Nanobody mutations against an HPt domain-containing protein

The target was an HPt domain-containing protein from a Gammaproteobacteria bacterium.

Target sequence: MPDESDIQARLQALRTAYAEQLPDKLAEVARQWAGMQAQPWSPEQAAVLHRQLHTLAGSAPTFGFADIGRRARQAERLLKAWSNALHGPGEGEAAELNGHIQALCTGHGDLRA

Starting nanobody, numbered sequentially like the target: QVQLQESGGGLVQAGGSLRLSCAASGSIPGIFAMGWYRQAPGKQRELVAHSFSNGIIVYADSVKGRFTISRDNAKNTVYLQMNSLKPEDTAVYYCNAYILLPGLTLERYWGQGTQVTVSS

Predicted complex (target, then binder):
Amino acid sequence: MPDESDIQARLQALRTAYAEQLPDKLAEVARQWAGMQAQPWSPEQAAVLHRQLHTLAGSAPTFGFADIGRRARQAERLLKAWSNALHGPGEGEAAELNGHIQALCTGHGDLRA
Amino acid sequence: QVQLQESGGGLVQAGGSLRLSCAASGSIPGIFAMGWYRQAPGKQRELVAHSFSNGIIVYADSVKGRFTISRDNAKNTVYLQMNSLKPEDTAVYYCNAYILLPGLTLERYWGQGTQVTVSS
Repeated sequence: MPDESDIQARLQALRTAYAEQLPDKLAEVARQWAGMQAQPWSPEQAAVLHRQLHTLAGSAPTFGFADIGRRARQAERLLKAWSNALHGPGEGEAAELNGHIQALCTGHGDLRA
Repeated sequence: QVQLQESGGGLVQAGGSLRLSCAASGSIPGIFAMGWYRQAPGKQRELVAHSFSNGIIVYADSVKGRFTISRDNAKNTVYLQMNSLKPEDTAVYYCNAYILLPGLTLERYWGQGTQVTVSS
């Protein structure tokens, strides 16, 4: 059986790898959302964004990025209301989602509701 | 247009110290992350340190305890204090930044690089 120090080294390597990939993952989220806003509403593109946000919400807290995880979950919840809709979000709903994605990408610490 | 300007590289004896600086200039609505990578001859570019806007800092294992990254948000500047330098730290050091542009485009930027040479 592997000893405790081997397990801890492997866990630290995973945390470091996650942190190195995180800016690119967030860049992908921003590109996906920007692309969606530049085109007619597409439930398929909304599903892509939903999966990206869902994955961040589930993984980021585990690797030390709890604020990003919380913001991703907030964005995910907003997007869920539109995932099967025949029409995209209204102007106010789109602005709210845009604010959460911007906060993810700038890391502003304004997490108070 | 966004530009990264590095300074502080040079030649130093083993055991010595250097402080690198990198300033981002231009229209900068927000900076997600700033940090440093390095590339030694014949090797791939590797992470040295990243400073995230939420306060999280990541270091490569090889520099932990010797290097310290810090930011001055008012100046859009990141610093790397390098102490206890070893010949193995010899490399070109590149500033890296992820900057949010208008239209929610998060773009990665690189500086031109600054040479750090650590002599025996």

None of these binders was made or tested, so all structures and binding effects are predictions.

Trial 1. Changing L to R at position 106, in CDR3, was disfavored by the calculation. The leucine had rested against the target's L26, A27 and C105, whereas the arginine variant could not be placed reliably. A charged side chain probably suited this nonpolar helical surface poorly.

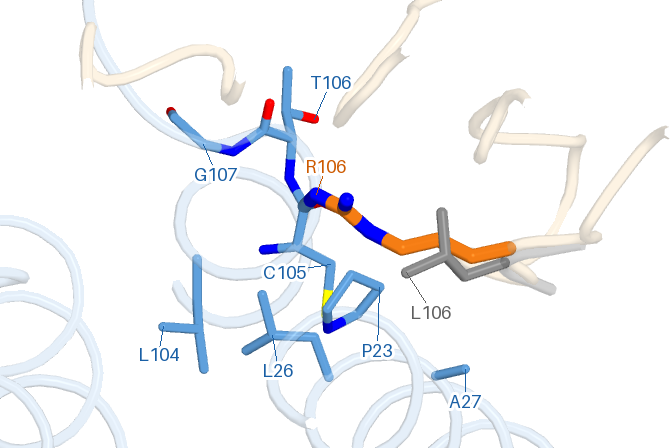
L to R at binder position 106 near target L26, A27 and C105, with the old side chain gray, the new one orange and target residues blue. These views use one predicted model apiece and draw its polar contacts as dashes; the discussion ignores those that don't recur across predictions.

Trial 2. For F to M at position 52, in CDR2, the predicted effect was negative. F52 had lain against target A19, P23 and F65, and with methionine the binding mode became uncertain. Methionine is also hydrophobic, so the ring's flat, rigid shape may have mattered.

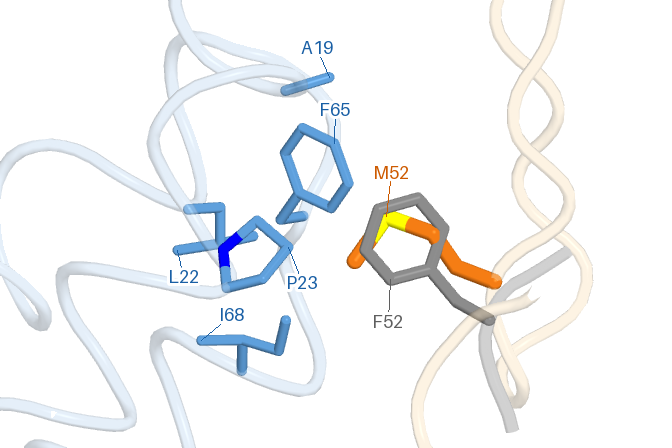
F to M at binder position 52, with target A19, P23 and F65.

Trial 3. The calculation disfavored Y to R at position 98, in CDR3. The tyrosine had touched target P23 and D24 and hydrogen-bonded to the latter. Arginine could in principle pair with that aspartate, but no dependable complex emerged to show such a pairing.

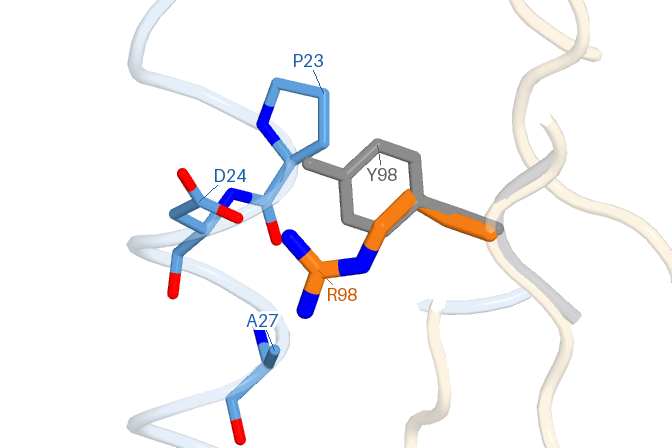
Y to R at binder position 98, overlaid on the earlier design's pose, with target P23, D24 and A27.

Trial 4. Replacing F with I at position 32, in CDR1, had a negative predicted effect. F32 had spanned a largely nonpolar patch formed by target P23, L26, I68, C105 and T106. The variant's placement was unclear, perhaps because a shorter, branched side chain could not cover that patch.

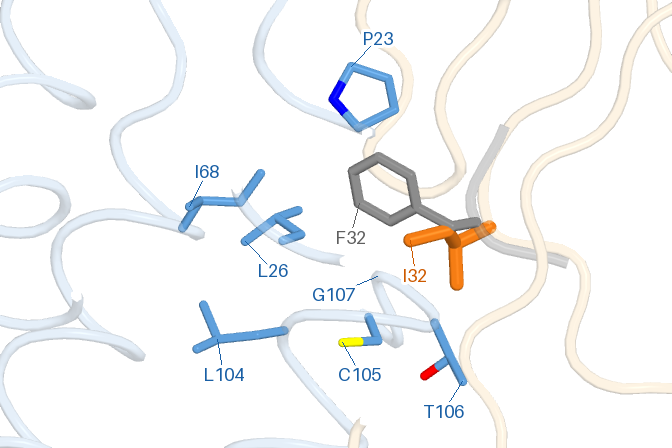
F to I at binder position 32, overlaid on the earlier design's pose, with target P23, L26, I68 and C105.

Trial 5. The mutation I to Y at position 56, in CDR2, was neither favored nor disfavored. Tyrosine leaned on the target's loop residue F65, as isoleucine had. Elsewhere, binder F32 gained target L22 while binder V58 lost target A19. The ring apparently added little, and the starting design remained the running best.

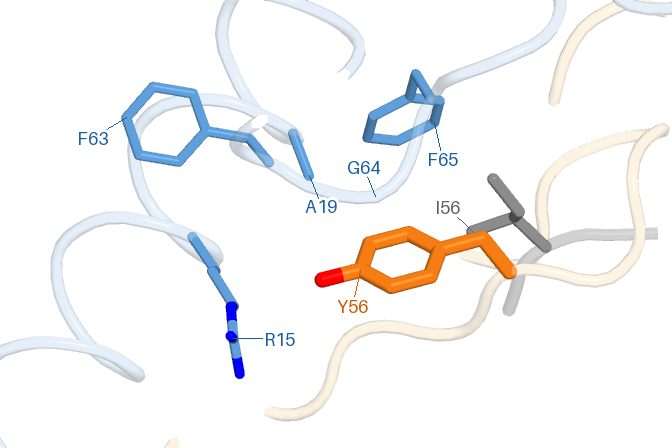
I to Y at binder position 56, with target G64 and F65.

Trial 6. The predicted effect of F to W at position 32 was negative. The phenylalanine's fit among target P23, L26, I68, C105 and T106 gave way to an uncertain arrangement. With both isoleucine and tryptophan disfavored, this site seemed to select for size and shape as well as hydrophobicity.

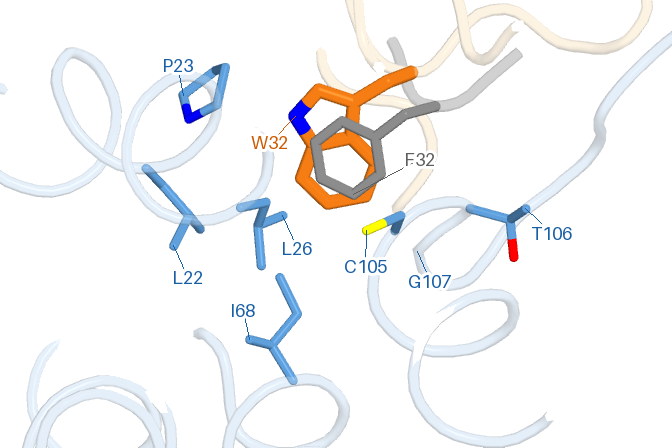
F to W at binder position 32, with target P23, L26, I68 and C105.

Trial 7. Changing I to W at position 56 was disfavored. Isoleucine had touched target F65, but the tryptophan variant had no trustworthy placement. Since tyrosine had been tolerated, the larger double ring may have exceeded the room beside this loop.

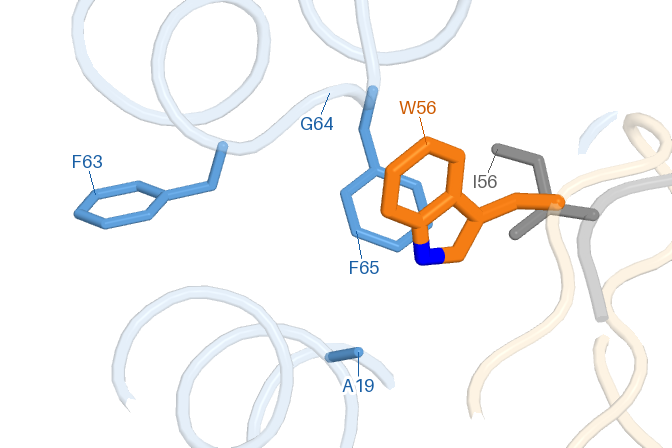
I to W at binder position 56, with target F63, G64 and F65.

Trial 8. The calculation favored P to L at position 29, in CDR1, and this variant became the running best. Proline had made no lasting contact, and leucine only grazed target Q102 and T106. Elsewhere, binder H50 gained a hydrogen bond to target E20, binder F32 reached target L22, and binder N54 met target F65. Binder L47 and V58 lost target E20 and A19, respectively. Leucine's own contacts hardly explained the gain; removing proline's backbone constraint may have let the binder settle differently.

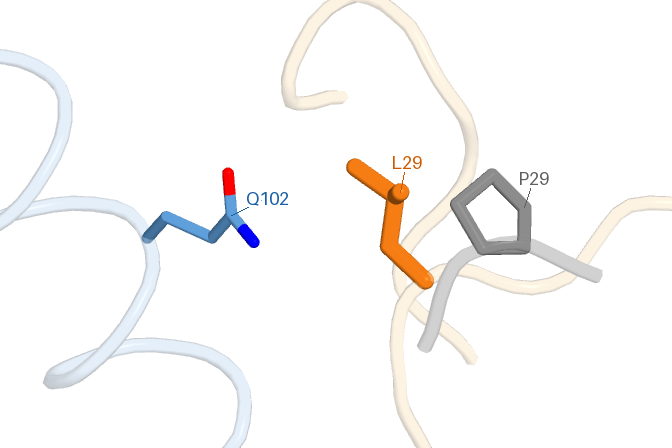
P to L at binder position 29, with target Q102.

Trial 9. With I to N at position 56, the predicted effect was strongly positive, and the mutation joined L29 in the running best. Isoleucine had simply rested on target G64 and F65. Asparagine kept the F65 contact and hydrogen-bonded to the backbone of G64. Loops often leave backbone groups exposed, and a small amide probably satisfied one better than the bulkier side chains had.

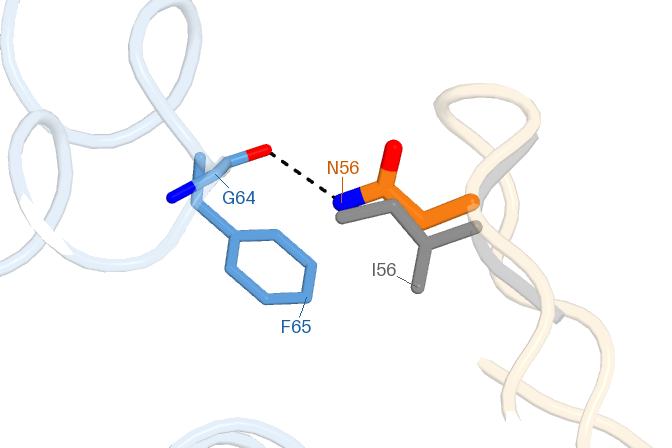
I to N at binder position 56, with target G64 and F65.

Trial 10. The mutation N to Y at position 54, in CDR2, was favored and carried forward with L29 and N56. N54 had touched target F65 and hydrogen-bonded to the G64 backbone. Tyrosine instead lay against target D67, I68, R71 and G107 and hydrogen-bonded to the backbone of target A103 and L104. A long ring with a polar tip seemed well suited to bridging these helices, outweighing the old contacts and binder L106's loss of target C105.

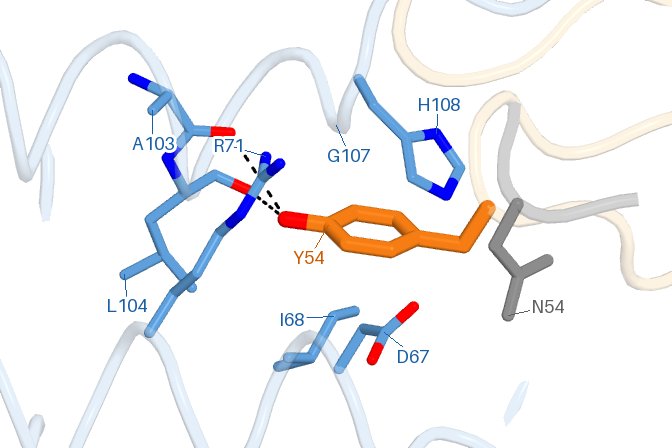
N to Y at binder position 54, with target D67, I68, R71, A103, L104 and G107.

Trial 11. Replacing S with R at position 53, in CDR2, was strongly disfavored. Serine had hydrogen-bonded to the backbone of target T106, at the end of a helix. The arginine variant yielded no credible complex, suggesting that this close approach left little space for a long, charged side chain.

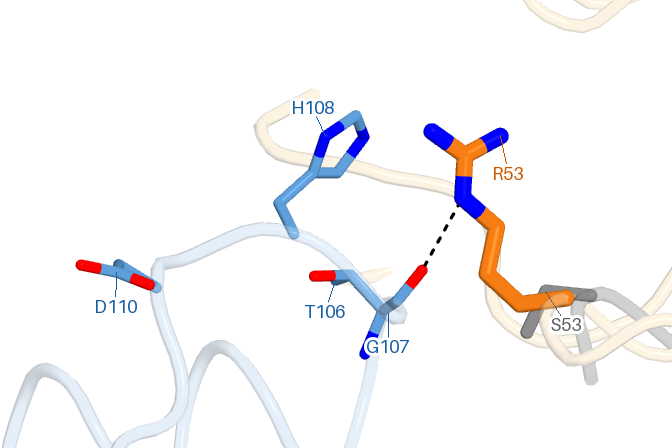
S to R at binder position 53, with target T106, G107 and H108.

Trial 12. For Y to N at position 98, the predicted effect was about neutral, so the running best kept its tyrosine. By this stage Y98 touched only target P23, and asparagine did likewise. The aromatic ring therefore seemed dispensable in this background.

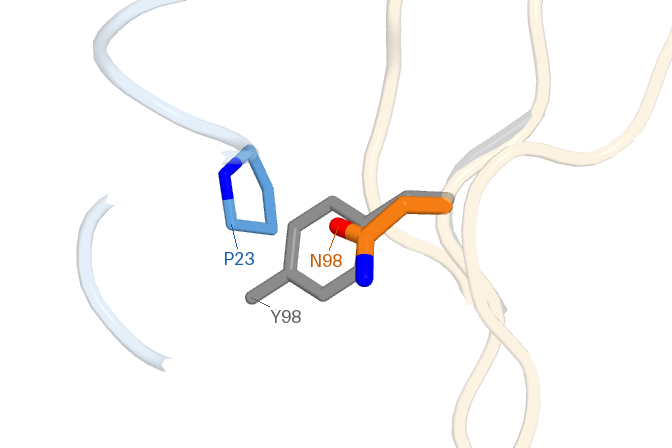
Y to N at binder position 98, with target P23.

Trial 13. Reverting N to I at position 56 had a negative predicted effect. Isoleucine retained target F65 but could not hydrogen-bond to the G64 backbone. Binder L47 and H50 also lost their contacts with target E20, and binder F52 lost target F65. The asparagine's hydrogen bond may thus have helped seat the surrounding interface.

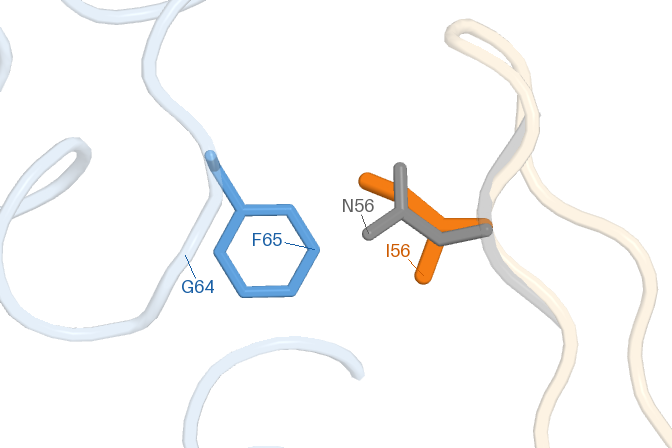
N to I at binder position 56, with target G64 and F65.

Trial 14. The calculation disfavored L to F at position 100, in CDR3. Leucine had sat against target Q102, C105 and T106. Phenylalanine kept C105 and T106 but traded Q102 for L26, so the ring probably followed this helix face less well.

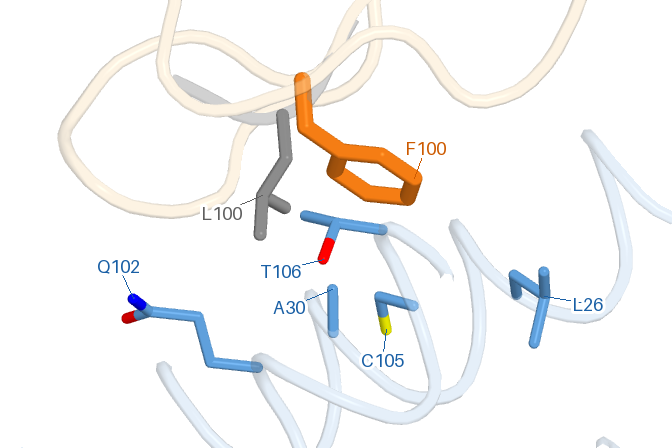
L to F at binder position 100, with target L26, Q102, C105 and T106.

Trial 15. The predicted effect of L to P at position 100 was strongly negative. Proline touched only target T106, giving up Q102 and C105. Binder F32 lost target L22, and the hydrogen bonds from binder H50 to target E20 and binder Y54 to the target L104 backbone disappeared. Gains by binder Y37, V58 and Y98, at target E20, A19 and D24 respectively, did not compensate. Proline likely lacked leucine's reach and may have distorted CDR3.

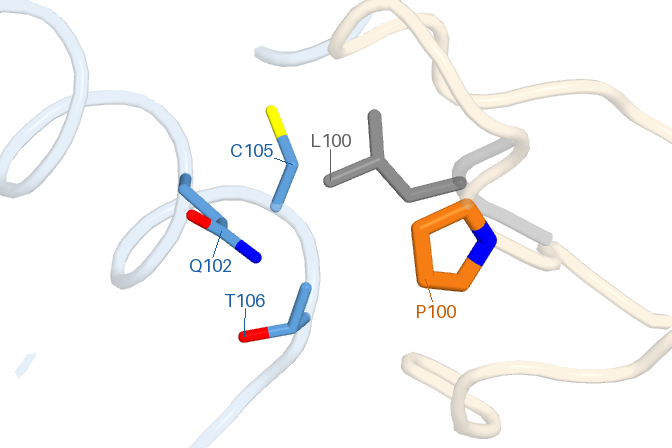
L to P at binder position 100, with target Q102, C105 and T106.

Trial 16. Changing L to M at position 104, in CDR3, made no clear difference to the calculation, and leucine was retained. Leucine had touched target N98 and Q102, while methionine touched I101 and Q102. This stretch of helix apparently accepted either medium-sized nonpolar side chain.

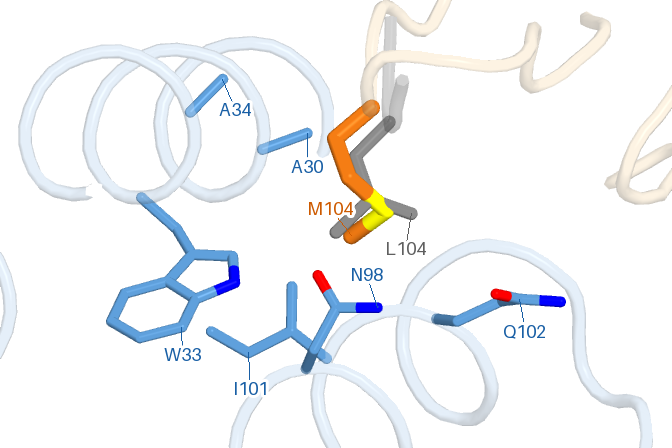
L to M at binder position 104, with target N98, I101 and Q102.

Trial 17. The mutation Y to L at position 98 was strongly disfavored. Tyrosine had contacted target P23, and with leucine the complex could not be modelled convincingly. The contacts did not explain why asparagine was tolerated here while leucine and arginine were not.

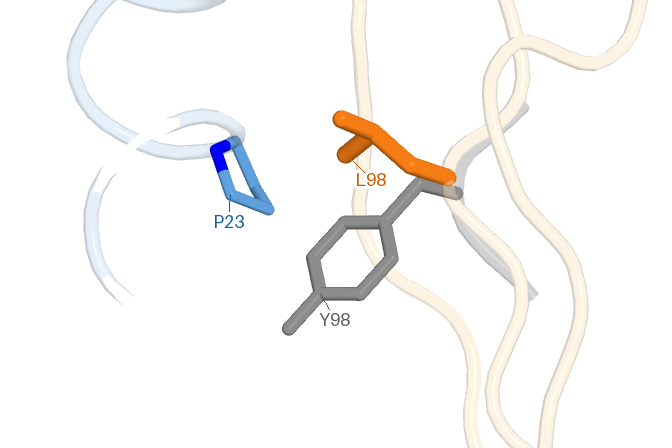
Y to L at binder position 98, with target P23.

Trial 18. For L to Q at position 106, the calculation gave a strongly negative effect. Leucine had covered target L26 and A27, but glutamine touched only A27. Together with the arginine result, this suggested that the patch needed a hydrophobic partner.

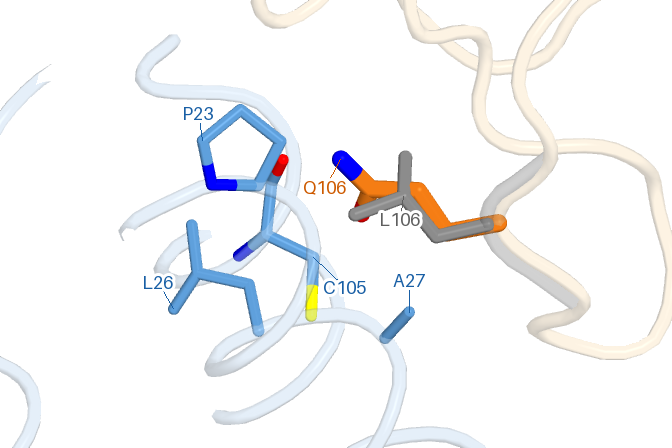
L to Q at binder position 106, with target L26 and A27.

The best design overall came from trial 10 and combined P to L at position 29, N to Y at position 54 and I to N at position 56. The calculation strongly favored it over the start and modelled its interface with confidence.

Final sequence: QVQLQESGGGLVQAGGSLRLSCAASGSILGIFAMGWYRQAPGKQRELVAHSFSYGNIVYADSVKGRFTISRDNAKNTVYLQMNSLKPEDTAVYYCNAYILLPGLTLERYWGQGTQVTVSS

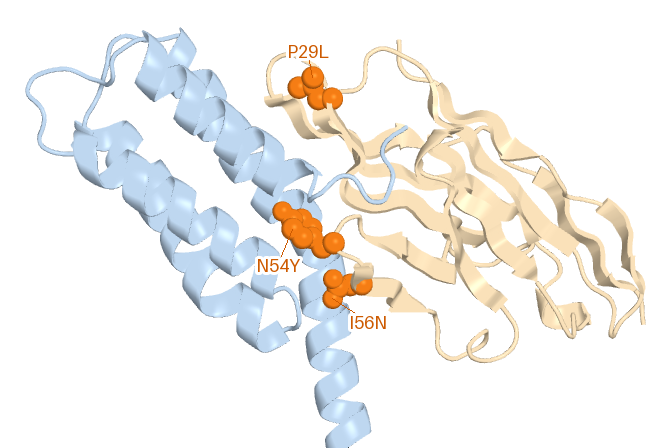
The whole final complex, with the target pale blue, the binder pale orange and side chains that differ from the start as orange spheres.

Against this target, the predictions favored well-fitted hydrophobic side chains on the helices. These were binder F32 on target L22, P23, L26, I68 and C105; binder F52 on target A19 and nearby loop residue F65; binder L100 on target Q102, C105 and T106; and binder L106 on target L26 and A27. They also favored CDR2 side chains that hydrogen-bonded to the target's backbone: a small serine at 53 for target T106, a long tyrosine at 54 for target A103 and L104, and a compact asparagine at 56 for target G64. Leucine was preferred to proline at binder position 29, probably indirectly, while position 98 accepted tyrosine or asparagine and position 104 leucine or methionine.

The binder changes to avoid, according to the predictions, were resizing the ring at 32, losing the ring at 52, arginine at 53, tryptophan or a return to isoleucine at 56, arginine or leucine at 98, phenylalanine or proline at 100, and polar or charged side chains at 106.